# BrnT family toxin and a nanobody: the interface, substitution by substitution

The target is a BrnT family toxin from Bacteria, and the binder is a nanobody. Both are numbered sequentially along the chains shown, not by an antibody scheme.

Target sequence: MFEWDENKASLNLKKHGISFEKTQSCFSDPGIVMGHDLSHSGNEDRYIGIAKSEAGRILTFIFTIRRARNGKETFRIISSRQASSKERKAYPR
Starting nanobody: EVQLVESGGGLVQPGGSLRLSCTTSTSDFSDDSMGWYRQAPGKQRELVASIITPTTTKYADSMKGRFTISRDNARNTVFLEMNNLTTEDTAVYYCNALVSEDDDDYLFYWGQGTQVTVSS

The two are predicted to dock like this:
């Protein structure tokens, strides 16, 4: 389950050319790597993902995870960009 | 400067169990995100299980209930307990870690892998 702020999605598309809908497809990549974004984790833990989108581009994206009382998880997408050359080299083939 | 060394692979019969270990050299182990991935011949490397934060763990759906990831911070070691193995679990298993770096790039480090072969 996915969510995001529509204003942030519009700004991200303008700045990076990457929609959050495209970014959502990265969570279906079996090769996704995920980690803790320590530098931006304030009141809520932030996570990074590096994965291939349905269009074949490798993206680096920031998200949070929200848990409902019934244990259901929702991934909230915060930002997304093309992975840097260093990040692409570390992505598994 | 992060080094990851996997061990514990081997040959096992279907239905068997294995425990993989990955030891890291970093002194910041408790801050690292660590995971296990596998790659069968001709296939893409895929997530098996990851400890993303001290309180958040992710498993690939196909491994749920059979595989357990855990860590021992005192020994700088992450483990993968694999039970009820089938021939489809045959792969090289890789450990990885995210080491937080400055600003612009996120750096994942990979071990060299340990072979798991499930065959009768």
């Amino acid at each position: 389950m996915f969510e995001w702020d529509e204003n942030k999605a519009s700004l991200n598309l303008k700045k990076h050319g990457i929609s959050f809908e495209k970014t959502q497809s990265c969570f279906s990549d079996p090769g996704i790597v995920m980690g803790h974004d320590l530098s931006h984790s304030g009141n809520e833990d932030r996570y990074i993902g590096i994965a291939k989108s349905e269009a074949g581009r490798i993206l680096t994206f920031i998200f949070t995870i929200r848990r409902a009382r019934n244990g259901k998880e929702t991934f909230r997408i915060i930002s997304s960009r093309q992975a840097s050359s260093k990040e692409r080299k570390a992505y598994p083939r | 400067e992060v080094q990851l060394v996997e061990s514990g692979g081997g040959l096992v019969q279907p239905g068997g169990s294995l425990r993989l270990s990955c030891t890291t050299s970093t002194s910041d182990f408790s801050d690292d995100s660590m995971g296990w991935y596998r790659q069968a011949p001709g296939k893409q490397r895929e997530l098996v299980a990851s400890i993303i934060t001290p309180t958040t763990t992710k498993y690939a759906d196909s491994m749920k209930g059979r595989f357990t990831i855990s860590r021992d911070n005192a020994r700088n070691t992450v483990f993968l307990e694999m039970n009820n193995l089938t021939t489809e679990d045959t792969a090289v298993y890789y450990c990885n870690a995210l080491v937080s770096e400055d600003d612009d790039d996120y750096l994942f480090y990979w071990g060299q892998g340990t072979q798991v072969t499930v065959s009768s």

Nothing here has been measured: every structure, and every statement about binding, comes from computational prediction.

## CDR1 and the end of CDR3

The first mutant is D32N/F108I. D32, in CDR1, has no steady contact with the target. F108, late in CDR3, lies against the target's V33, M34, I48 and I50.

log: mut=D32N/F108I vs ref=starting design -> predicted better. It becomes the reference. I108 keeps V33 and I50 and adds the target's A90, while N32 still touches nothing steadily. A smaller greasy side chain probably suits this nonpolar patch, but the pair was tested together, so the credit can't be assigned.

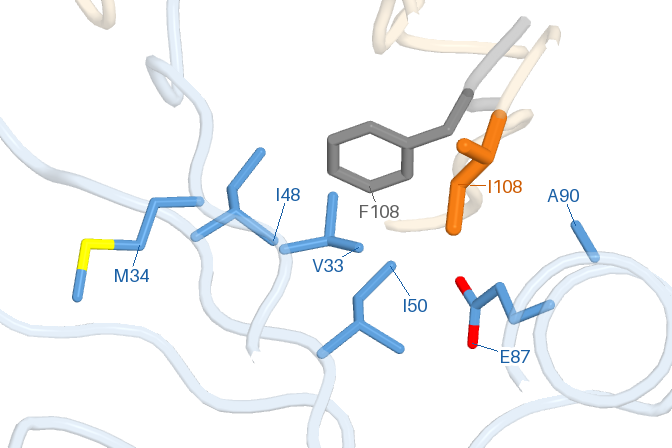
Close-up of F108I, with the old side chain gray, the new one orange and the target's V33, M34, I48, I50, E87 and A90 blue. Dashes in these pictures mark polar contacts in a single prediction; the text goes by what most predictions agree on, which may be fewer bonds.

Next is D31L, a single substitution in CDR1. D31 only grazes the target's L38.

Predicted consequence of D31L: strengthened binding, and a new reference. L31 still only grazes L38, but its neighbors rearrange. N32 now pairs backbone to backbone with the target's H36, and its side chain also hydrogen-bonds to that backbone. S33 switches from the backbone of H36 to that of M34. T53 and T56 lose their contacts with Y47. Leucine is probably a better neighbor for L38 than a charged aspartate.

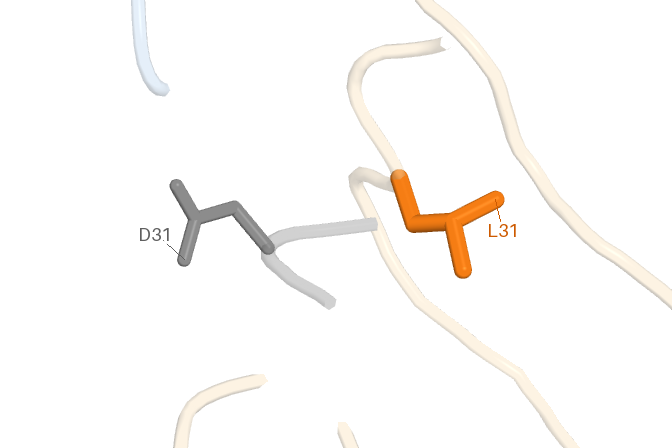
Close-up of D31L, with the old binder laid onto the new pose and no target residue close enough to be drawn.

## CDR2 against the middle of CDR3

I52N/Y106T changes two loops at once. I52, in CDR2, sits against the target's M34, G35, H36 and Y47. Y106, in CDR3, covers I48, T60 and E87, and its backbone hydrogen-bonds to E87.

I52N/Y106T leaves the binder's predicted hold on the target much looser than the reference's, so the reference stays. N52 gains a hydrogen bond to H36 but leaves M34, G35 and Y47. T106 keeps the backbone bond but no longer reaches T60. Both positions trade bulk for polarity, a likely cost on a largely nonpolar surface, though the two can't be separated.

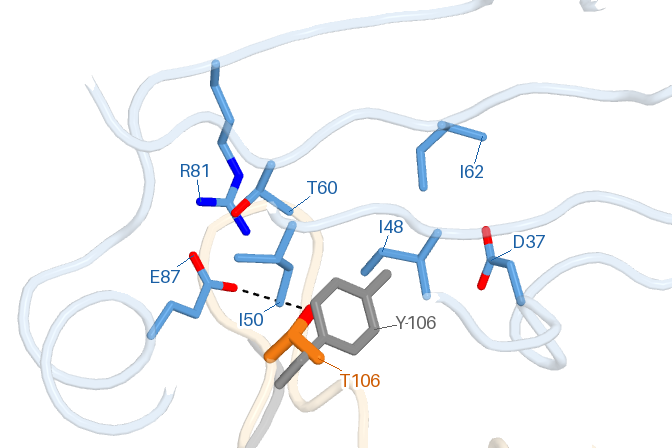
Close-up of Y106T, with the target's D37, I48, I50, T60, I62, R81 and E87.

L31K/N32M/S33N/I108T rewrites CDR1 and one CDR3 position. In the reference, L31 grazes L38, N32 holds H36 by two hydrogen bonds, S33 bonds to the backbone of M34, and I108 rests on V33, I50 and A90.

Mutant L31K/N32M/S33N/I108T; target binding predicted to be greatly diminished. The reference stays. M32 loses both bonds to H36, and T108 keeps only A90. N33 does gain the backbone of H36, but I52 slips off M34, G35 and H36. The lost nonpolar contact is a plausible cause; which of the four substitutions matters most is unknown.

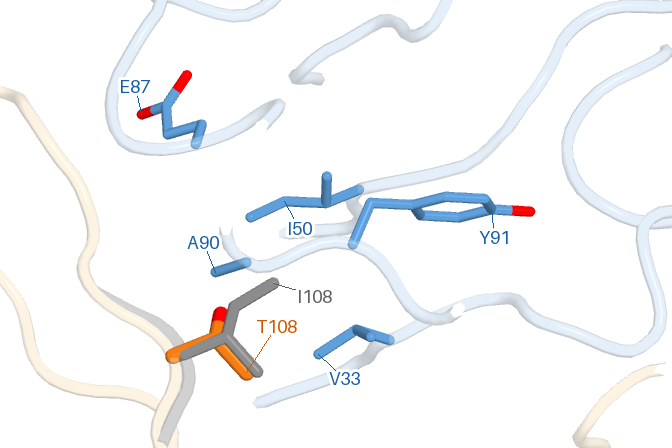
Close-up of I108T, with the target's V33, I50, E87, A90 and Y91.

## The charged edge of CDR3 and the start of CDR1

D105S is tested alone. D105 forms a salt bridge with the target's R81, but also sits near E87, which carries the same negative charge.

log: mut=D105S vs ref=the D31L design -> predicted equivalent. The reference stays. S105 only brushes R81 and E87. Losing an attraction and a repulsion together may roughly cancel.

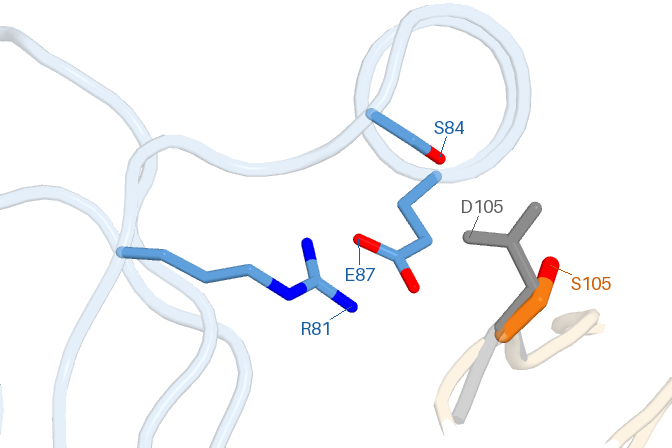
Close-up of D105S, with the target's R81, S84 and E87.

S30R puts a long, positive side chain in CDR1, where S30 lies at the margin of L38.

Predicted consequence of S30R: preserved binding, with no change of reference. R30 stays at the same margin. L38 offers no charge for the arginine to pair with, which may be why nothing is gained.

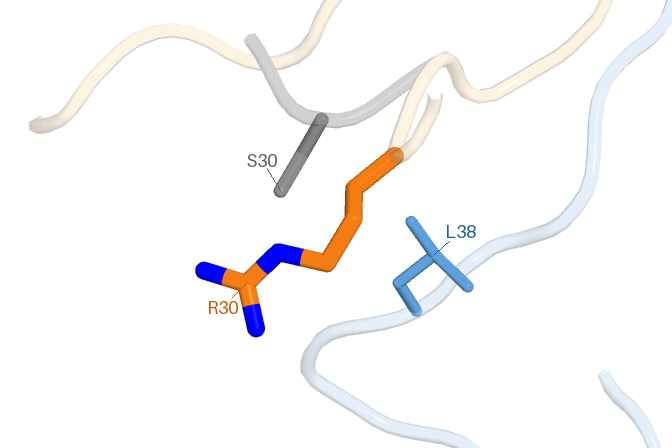
Close-up of S30R, with the target's L38.

S30R/D105S combines the two, so the contacts at stake are the graze on L38 and the salt bridge to R81.

S30R/D105S leaves the predicted hold on the target about as it was, and the reference stays. Both new side chains sit as they did singly, and L98 loses its contact with I48. The result fits two positions that each matter little.

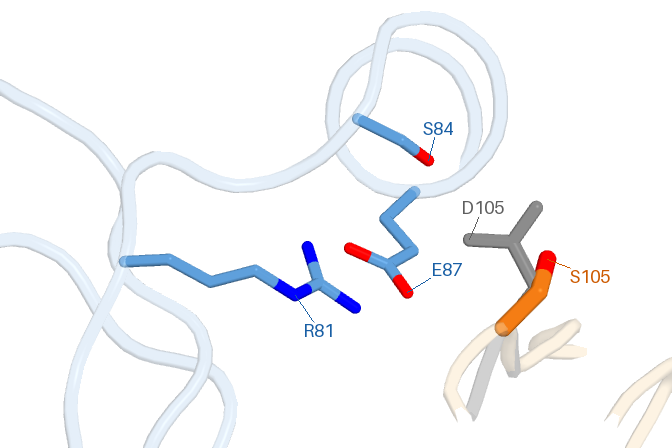
Close-up of D105S in the S30R/D105S mutant, with the target's R81, S84 and E87.

## CDR2 again, with neighbors in CDR3 and CDR1

I52E/D104H returns to the isoleucine that touches M34, G35, H36 and Y47. D104, in CDR3, holds R81 through a backbone hydrogen bond.

Mutant I52E/D104H; target binding predicted to be diminished. The reference stays. E52 keeps only G35, while H104 keeps its backbone bond. A negative charge is probably a poor replacement for a greasy side chain here, although the histidine can't be ruled out as a contributor.

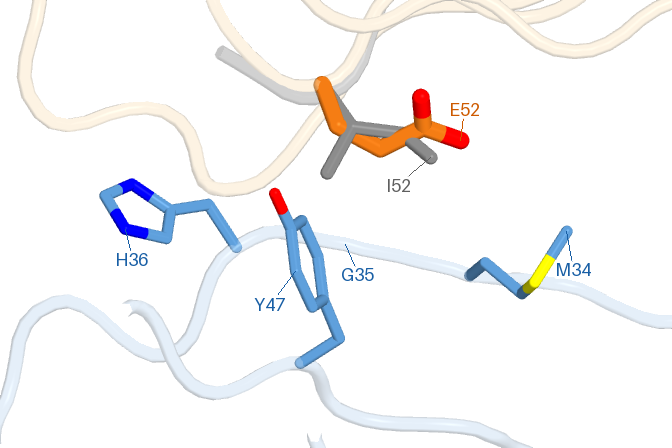
Close-up of I52E, with the target's M34, G35, H36 and Y47.

N32Y is a single substitution at the CDR1 residue that holds H36 through both its backbone and its side chain.

log: mut=N32Y vs ref=the D31L design -> predicted equivalent. The reference stays. Y32 has no steady contact, and both bonds to H36 are gone. In exchange, L31 settles against L38, and S33 touches G35 and bonds to the backbone of H36. These gains may offset the loss.

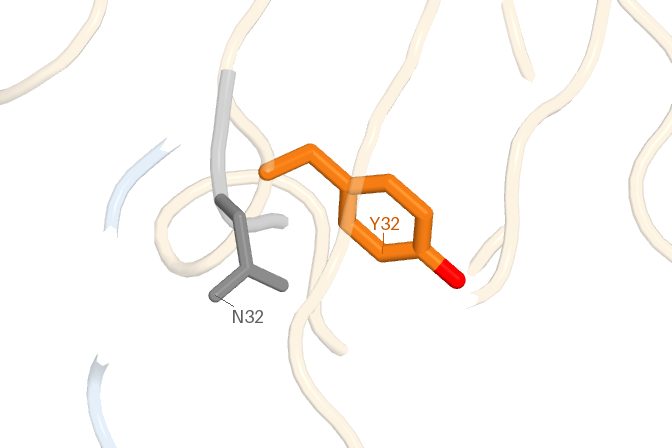
Close-up of N32Y, with the old binder laid onto the new pose and no target residue close enough to be drawn.

L31I/S50E pairs a mild change in CDR1 with a new charge in CDR2. L31 grazes L38, and S50 sits at the edge of M34.

Predicted consequence of L31I/S50E: severely weakened binding, so the reference stays. Yet E50 gains contact with M34 and a hydrogen bond to its backbone, and I31 sits much as leucine did. The salt bridge from D105 to R81 disappears, but D105S showed that loss to be tolerable. The contacts don't explain the drop.

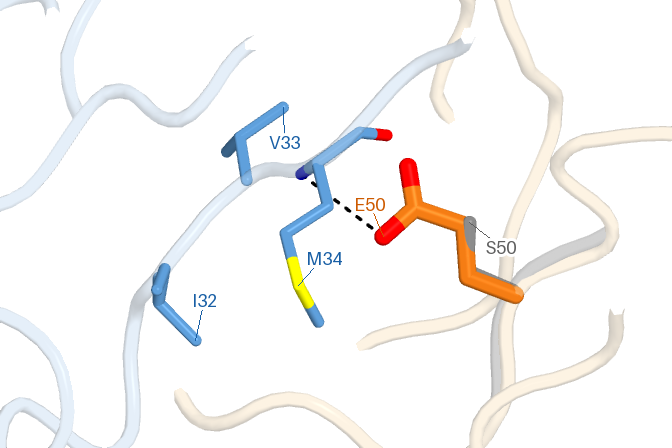
Close-up of S50E, with the target's I32, V33 and M34.

N32L/I52G/D104K/I108Q spans all three CDRs. The reference residues supply the bonds to H36 (N32), the contacts with M34, G35, H36 and Y47 (I52), the backbone bond to R81 (D104) and the contacts with V33, I50 and A90 (I108).

N32L/I52G/D104K/I108Q leaves the predicted hold far looser than the reference's, and the reference stays. The whole pose shifts. G52 is only near H36, Q108 keeps only V33, and L32 makes no firm contact; K104 retains its backbone bond. Losing greasy bulk at 52 and 108 is a likely factor, but four changes are entangled.

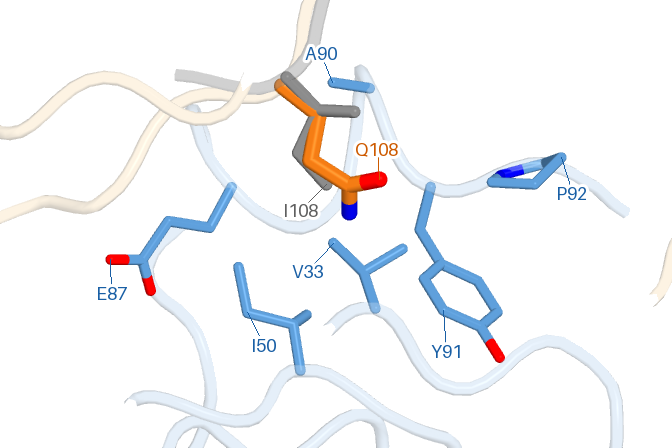
Close-up of I108Q, with the target's V33, I50, E87, A90, Y91 and P92.

## The two ends of CDR3

N96T is a single substitution at the start of CDR3, where N96 just reaches V33.

Mutant N96T; target binding predicted to be preserved. The reference stays. T96 has no steady contact. Y37 gains G31, while L98 loses I48, D105 loses R81 and L107 loses K86. The contacts alone don't show why these losses cost so little.

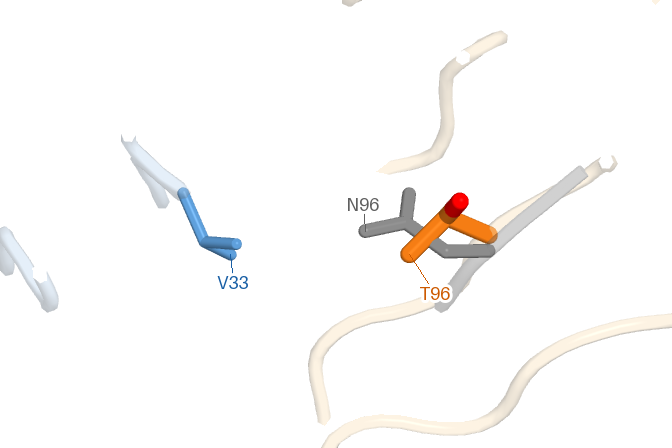
Close-up of N96T, with the target's V33.

D104Y tests position 104 alone, where the known contact is the backbone bond to R81.

log: mut=D104Y vs ref=the D31L design -> predicted equivalent. The reference stays. The bond to R81 survives, as expected of one made by the backbone, so the side chain probably matters little.

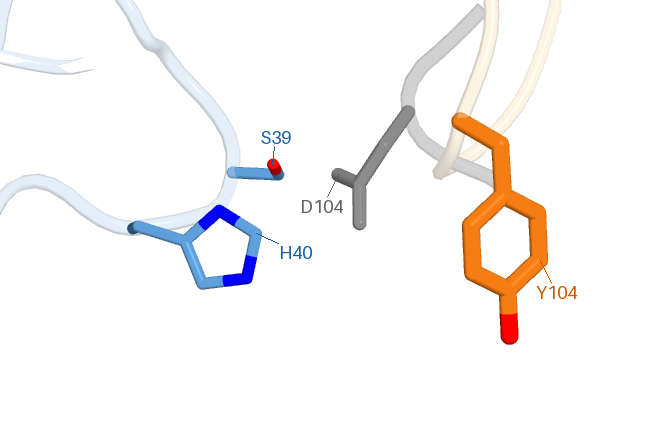
Close-up of D104Y, with the target's S39 and H40.

## The greasy core: positions 52, 106 and 98

I52V/Y106G trims two side chains: I52, on M34, G35, H36 and Y47, and Y106, on I48, T60 and E87.

Predicted consequence of I52V/Y106G: weakened binding, and the reference stays. V52 keeps M34, G35 and Y47 and pairs with H36 through its backbone. G106 keeps only its backbone bond to E87. The missing aromatic ring is the likelier cause, though the pair doesn't prove it.

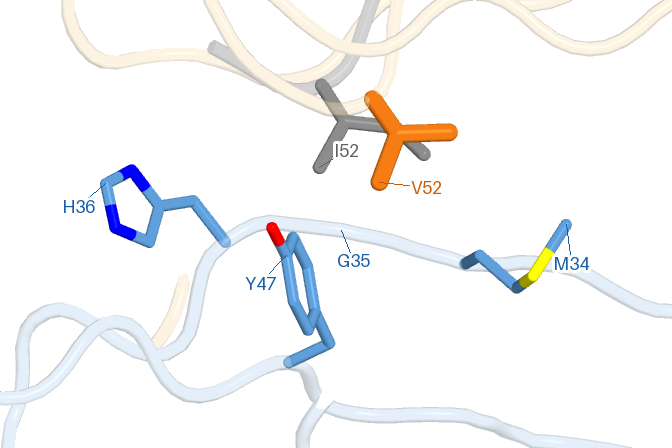
Close-up of I52V, with the target's M34, G35, H36 and Y47.

L98N is a single substitution in CDR3, where L98 sits against V33 and I48.

L98N leaves the predicted hold on the target much looser, and the reference stays. N98 merely skims V33 and G35. N32 loses its backbone pairing with H36, and E101 its salt bridge with K86. A polar side chain is probably a poor match for this nonpolar pocket.

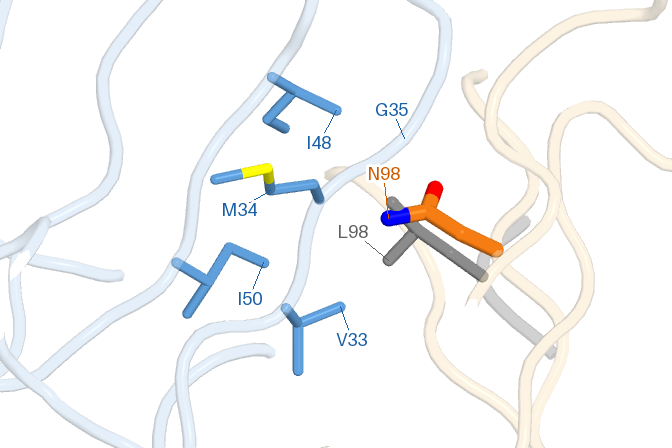
Close-up of L98N, with the target's V33, M34, G35, I48 and I50.

M34V/I52L/D105S/L107G changes four positions. M34 of the binder has no steady target contact, I52 has its four usual neighbors, D105 bridges to R81, and L107 touches K86.

Mutant M34V/I52L/D105S/L107G; target binding predicted to be enhanced. It becomes the reference. L52 keeps M34 and Y47 of the target, S105 only skims its surroundings, and G107 touches nothing steadily. Elsewhere, K58 gains a salt bridge with E73, Y106 reaches I50, and Y37 reaches I32. The new salt bridge may help, but no single substitution can be credited.

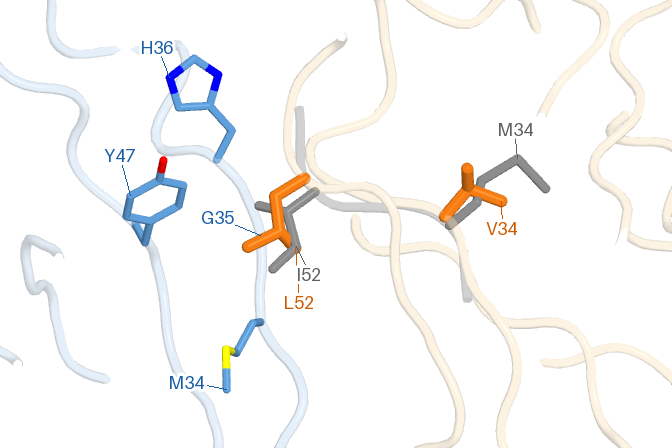
Close-up of I52L and M34V, with the target's M34, G35, H36 and Y47.

## The final design

This last mutant is the overall best, and is predicted to bind far better than the starting design.

Final nanobody: EVQLVESGGGLVQPGGSLRLSCTTSTSDFSLNSVGWYRQAPGKQRELVASILTPTTTKYADSMKGRFTISRDNARNTVFLEMNNLTTEDTAVYYCNALVSEDDDSYGIYWGQGTQVTVSS

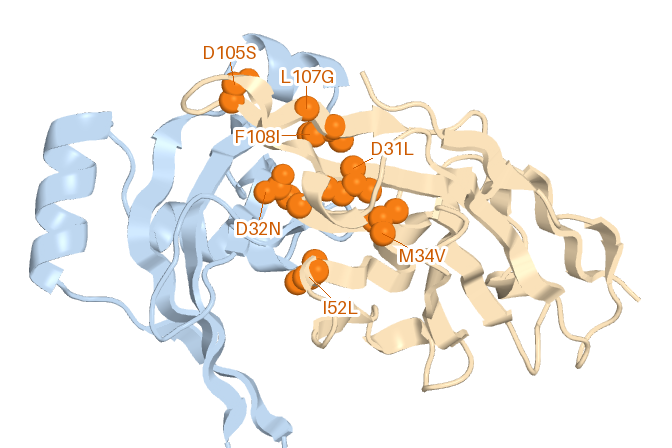
The whole final complex, with the target pale blue, the binder pale orange and the side chains that differ from the start shown as orange spheres.

## What this target wants from a binder

The predictions favor a greasy center. Position 98 has the clearest evidence: leucine sits against V33 and I48, and asparagine alone is very costly. Position 52 favors isoleucine or leucine against M34 and Y47; asparagine, glutamate and glycine all appear in weaker mutants, always with other changes. Position 108 seems to favor isoleucine over threonine or glutamine, again only from combinations. Tyrosine looks worth keeping at 106, since both mutants that lose it fall, each with a change at 52.

In CDR1, leucine is favored over aspartate at 31. Asparagine at 32 bonds well to H36, but tyrosine is tolerated. The predictions advise against glutamate at 50, with the caveat that it was tested only alongside L31I.

The rim is more forgiving. Position 104 holds R81 through its backbone and accepts tyrosine, 105 accepts serine, and 30 and 96 tolerate the single changes tried. These are better places to adjust other properties than to seek affinity.